The target is ClpS, the ATP-dependent Clp protease adapter protein, from Nitrospirota.

Target sequence: MTPLLLPDTRIESREDSQIEQIPLYKIIFLNDDVTTMDFVVKILILVFKREKMTAVRLMLDVHHNGSAVVDVMPLEQAEFRQQQTHSMARKAGYPLRCIIEPA

Starting nanobody, numbered sequentially along the chain: QVQLVESGGGLVQAGDSLRLSCAASGLTSSIYLMGWFRQAPGREREFVASITRDGVTAYGTDSVKGRFAISRDNAKNTMYLQMNSLKPEDTAVYYCAANTRPSFNGRYDYWGQGTQVTVSS

All structures and binding effects here are model predictions, and experiments might show something different.

In round 1, Tyr32→Pro appeared detrimental to predicted binding. The nanobody's Tyr32, in CDR1, had rested against the target's Met37, and the mutant had no reliable bound pose. Proline restricts the backbone and lacks an amide hydrogen, so it may have distorted the loop. The starting design remained the parent.

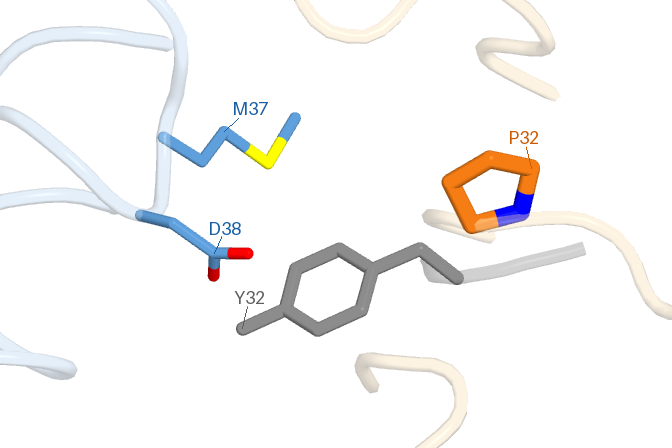
Tyr32→Pro near Met37 and Asp38, with the old side chain gray, the new one orange and target residues blue. Here and below, any dashes link polar atoms that lie close in one sampled model; the text counts only contacts that most of the models share.

Round 2 brought Gly106→His, which was predicted to bind worse than the parent. This CDR3 glycine had hydrogen-bonded through its backbone to the target's His63. With histidine, the complex could not be modelled with confidence, perhaps because such a close approach left no room for a ring. Glycine stayed.

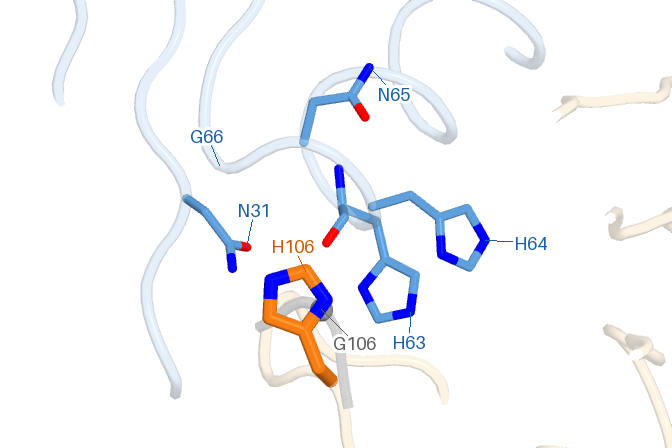
Gly106→His beside the target's Asn31 and His63 through Gly66.

For Gly106→Glu in round 3, the computed verdict was unfavorable. Glutamate might in principle pair with a target histidine, but no dependable pose emerged, and the mutation was dropped. Two chemically different replacements had now fared poorly, hinting that glycine's size or flexibility mattered.

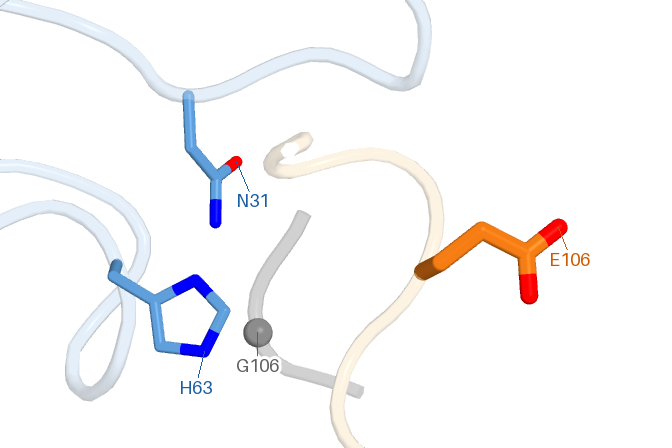
Gly106→Glu laid onto the parent's pose, with the target's Asn31 and His63.

In round 4, Ser103→Tyr appeared beneficial to predicted binding. The CDR3 serine had only grazed the target's Asp33, Thr35, Met37 and His63. Tyrosine kept those light contacts and also reached Val34 and Thr36, so its broad ring plausibly covered more of that target loop. This design became the parent.

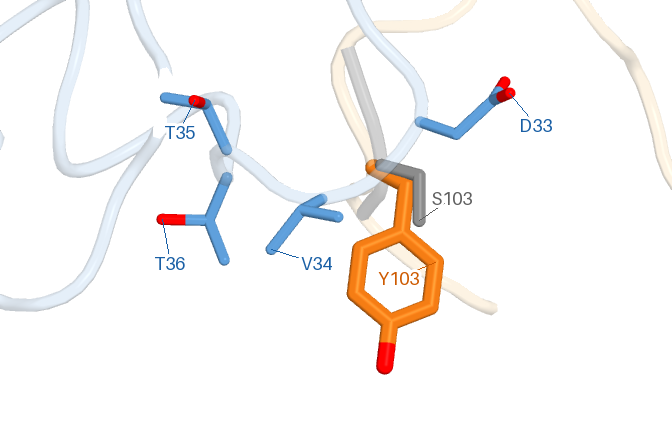
Ser103→Tyr alongside the target's Asp33, Val34, Thr35 and Thr36.

Against the new parent, round 5's Phe104→Thr was predicted to bind far worse. The CDR3 phenylalanine had nestled among the target's Asn31, Thr35, Val40, Met59, Val62, His63 and Leu96, while its backbone hydrogen-bonded to Asp32 and Thr35. Threonine gave no credible pose, probably being too small and polar for this largely hydrophobic pocket. Phe104 was retained.

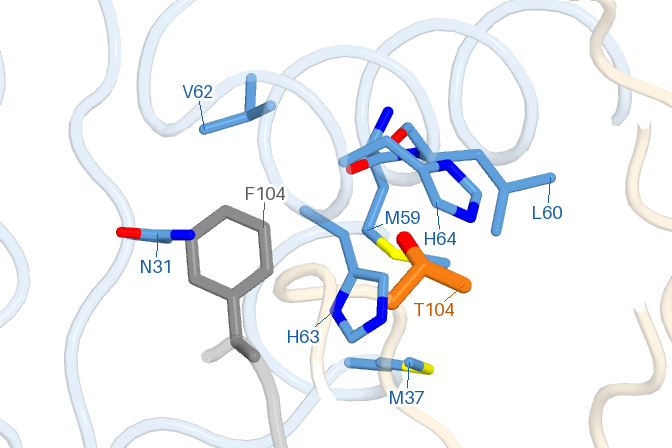
Phe104→Thr laid onto the parent's pose, with target residues including Asn31, Met59, Val62 and His63.

Round 6 tried Asn105→Lys, and the computed verdict was strongly unfavorable. The CDR3 asparagine had lain against the target's Asp33 and shared a backbone hydrogen bond with Asp32. Lysine might seem a natural partner for these acidic residues, yet the pose became uncertain and the mutation was discarded. A compact polar group may have mattered more than opposite charge.

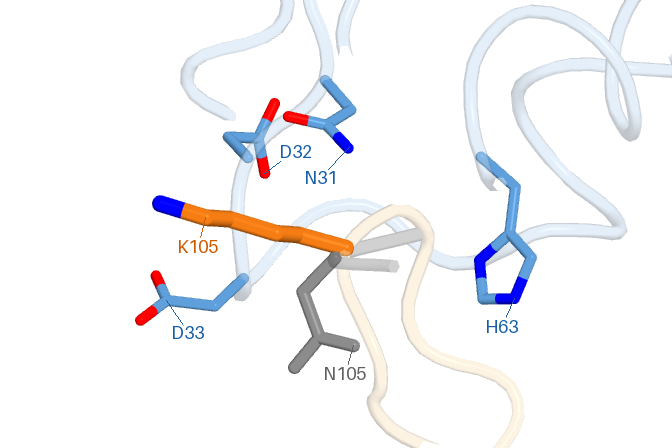
Asn105→Lys near the target's Asn31, Asp32, Asp33 and His63.

In round 7, Tyr32→Ile appeared helpful to predicted binding. Where tyrosine had leaned on the target's Met37, isoleucine only brushed it, so the contacts did not explain the gain. Together with the proline result, this suggested that the position did not need an aromatic ring but was sensitive to backbone constraints. Ile32 joined Tyr103 in the parent.

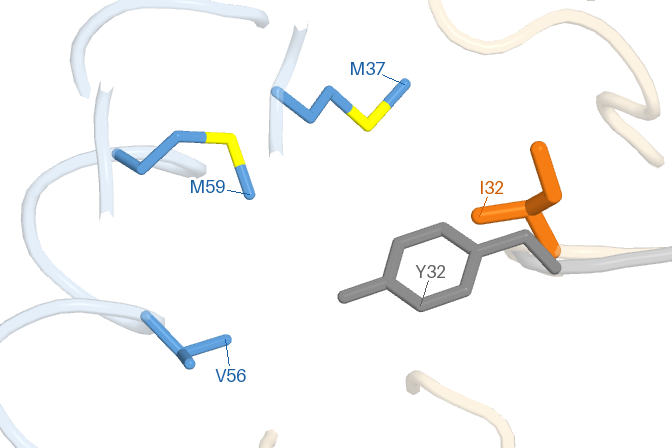
Tyr32→Ile with the target's Met37, Val56 and Met59.

Compared with that parent, Tyr103→Thr in round 8 was predicted to bind much worse. The tyrosine by now sat firmly against the target's Val34. Threonine made contact with both Asp33 and Val34, and the nanobody's Phe104 gained contact with Met37, so lost contacts could not account for the drop. Still, tyrosine had outperformed both serine and threonine, suggesting a preference for a large ring, and it stayed.

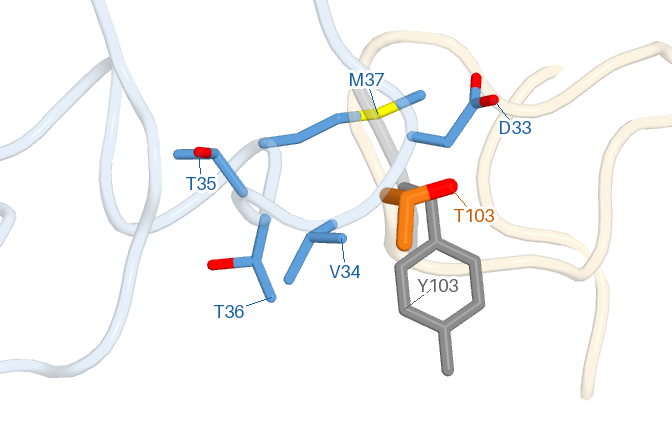
Tyr103→Thr beside the target's Asp33 through Met37.

For round 9's Gly106→Ser, the computed verdict was clearly unfavorable, and by a wide margin. Even this small side chain left no trustworthy pose in place of glycine's backbone bonding to the target's His63. The loop may require a conformation that only glycine adopts easily. The parent was unchanged.

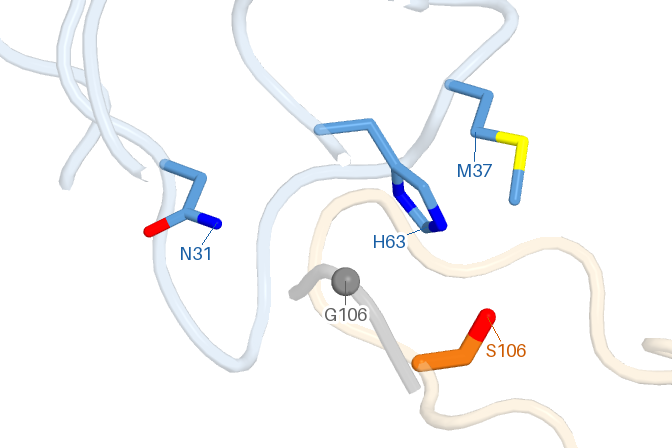
Gly106→Ser laid onto the parent's pose, with the target's Asn31, Met37 and His63.

In round 10, Phe104→Pro appeared highly detrimental to predicted binding. As with threonine, the mutant could not be placed reliably, and it was set aside. Proline probably left the pocket underfilled too, and its backbone cannot donate a hydrogen bond, which would threaten the pairing with the target's Asp32 and Thr35.

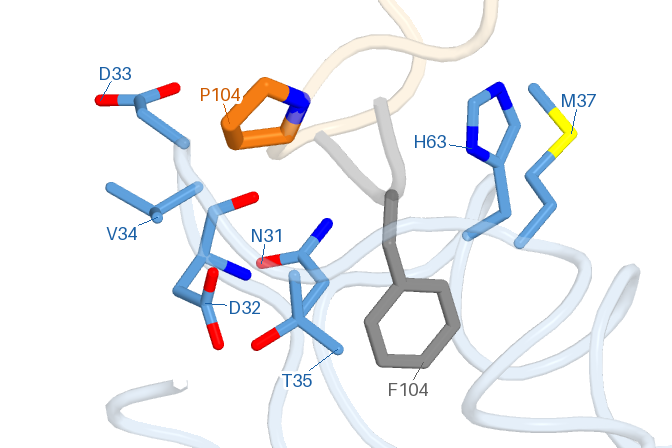
Phe104→Pro laid onto the parent's pose, with the target's Asn31 through Thr35, Met37 and His63.

Round 11's Leu33→Tyr was predicted to bind far worse than the parent. This CDR1 leucine had made a hydrophobic contact with Leu60 on a target helix. The tyrosine version had no convincing pose, possibly because a longer, rigid side chain with a polar tip crowded the site. Leucine was kept.

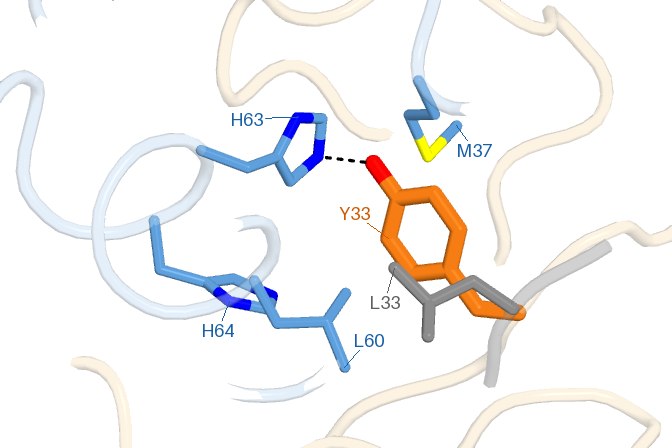
Leu33→Tyr near the target's Met37, Leu60, His63 and His64.

Round 12 revisited Gly106→Glu, now alongside Ile32 and Tyr103, and the computed verdict was strongly unfavorable. Once more the pose was unresolved, so the gains elsewhere had apparently not made a side chain tolerable next to the target's His63. Glycine remained.

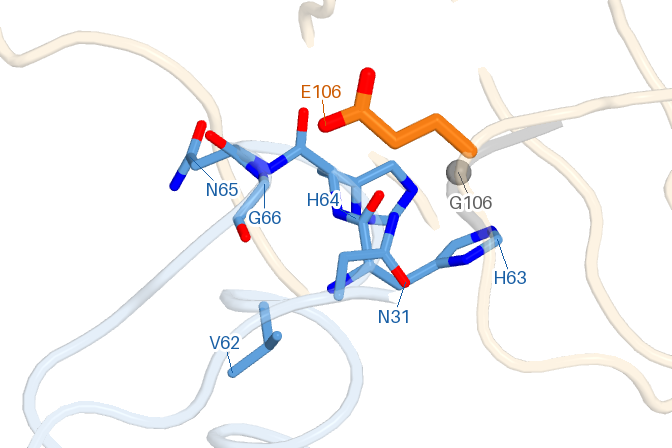
Gly106→Glu with the target's Asn31 and Val62 through Gly66.

In round 13, Tyr108→His appeared very damaging to predicted binding. The CDR3 tyrosine had both pressed against the target's His64 and hydrogen-bonded to it. The shorter histidine only skimmed His63 and His64, and the nanobody's Asn105 lost its hydrogen bond to the target's Asp33. Tyrosine's reach may therefore have helped seat the whole loop, and it was retained.

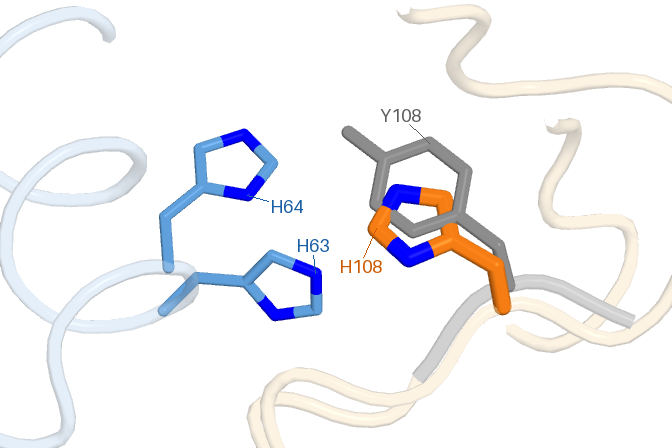
Tyr108→His facing the target's His63 and His64.

Relative to the parent, Gly106→Ile in round 14 was predicted to bind much worse. A branched hydrophobic residue gave no more certain a pose than the aromatic, acidic or small polar ones had, and it was not kept. The likeliest reading was again that bonding to the target's His63 depended on glycine's small size or backbone freedom.

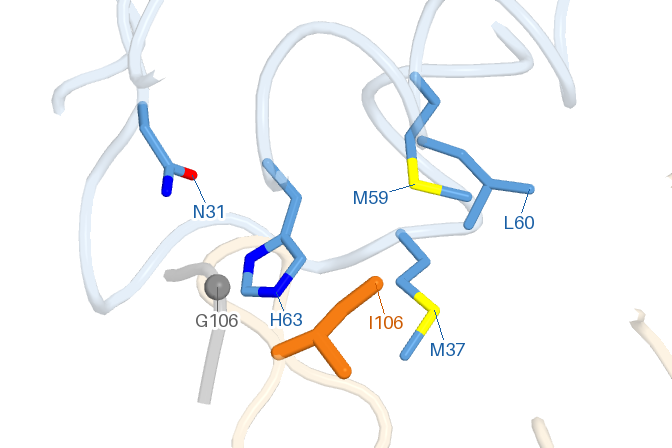
Gly106→Ile among the target's Asn31, Met37, Met59, Leu60 and His63.

For Asn99→Asp in round 15, the computed verdict was favorable. This CDR3 asparagine had lightly touched the target's Met37 and His63, whereas aspartate touched only Met37. Elsewhere, the nanobody's Pro102 settled against the target's Thr36, and Phe104 against Met37. The benefit may have been indirect, with the new charge adjusting how the loop sat. Asp99 was carried forward.

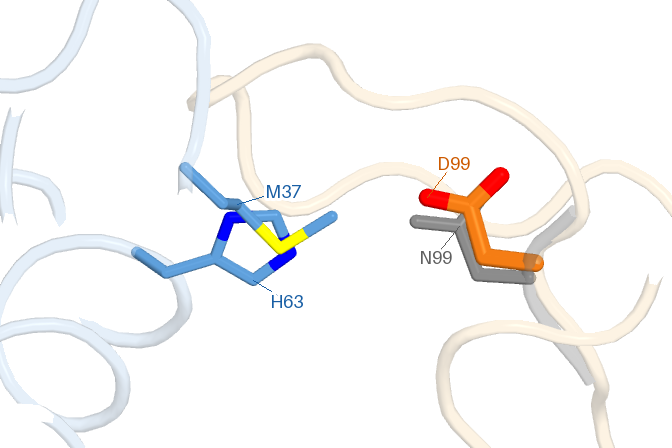
Asn99→Asp near the target's Met37 and His63.

In round 16, Val56→Ile + Pro102→Asn appeared beneficial to predicted binding. In CDR2, the nanobody's valine had contacted the target's Val56 and Arg57, while the larger isoleucine contacted Val56 and Met53, a more hydrophobic pairing. In CDR3, asparagine gave up proline's packing on the target's Thr36, kept the backbone hydrogen bond to Met37 and added a hydrogen bond to Asp38. Both mutations were kept, though neither could be credited alone.

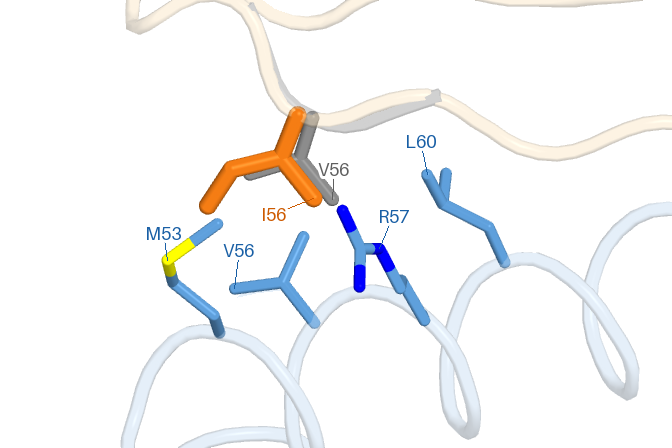
Val56→Ile with the target's Met53, Val56, Arg57 and Leu60.

The best design overall thus combined Tyr32→Ile + Val56→Ile + Asn99→Asp + Pro102→Asn + Ser103→Tyr. It was predicted to bind far better than the starting nanobody, with a confidently modelled interface.

Final sequence: QVQLVESGGGLVQAGDSLRLSCAASGLTSSIILMGWFRQAPGREREFVASITRDGITAYGTDSVKGRFAISRDNAKNTMYLQMNSLKPEDTAVYYCAADTRNYFNGRYDYWGQGTQVTVSS

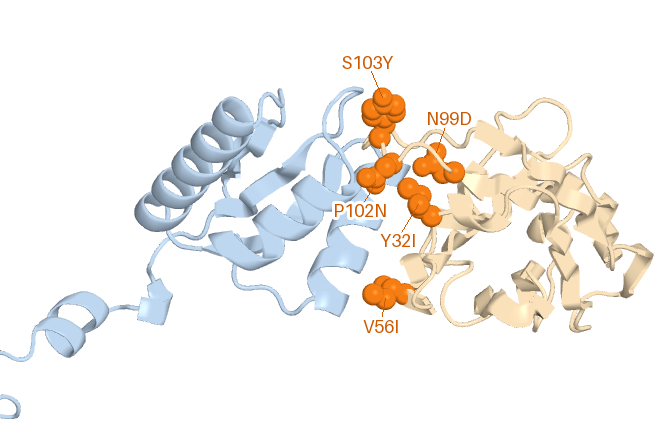
The final complex, with the target pale blue, the nanobody pale orange and side chains that differ from the start as orange spheres.

For this target, the predictions favor an interface built around CDR3. The binder's Phe104 fills the pocket lined by the target's Val40, Met59, Val62 and Leu96, with its backbone bonded to Asp32 and Thr35. Next to it, the models prefer a compact Asn105 against the target's Asp33, glycine at 106 for backbone bonding to His63, and a tyrosine at 108 long enough to bond with His64. They also favor a large ring at binder position 103 and aspartate at 99, although the reasons are less clear.

Around that core, the favored design uses aliphatic side chains on the target's helices: the binder's Ile32 and Leu33 meet Met37, while Leu33 and Ala58 meet Leu60. The framework's Phe47 rests on the target's His64, though neither it nor Ala58 was varied. The binder's Ile56, near the target's Met53, and Asn102, bonded to its Asp38, are supported only as a pair. The predictions argue against giving binder position 106 a side chain, shrinking the aromatics at 103, 104 or 108, and placing proline at 32, tyrosine at 33 or lysine at 105.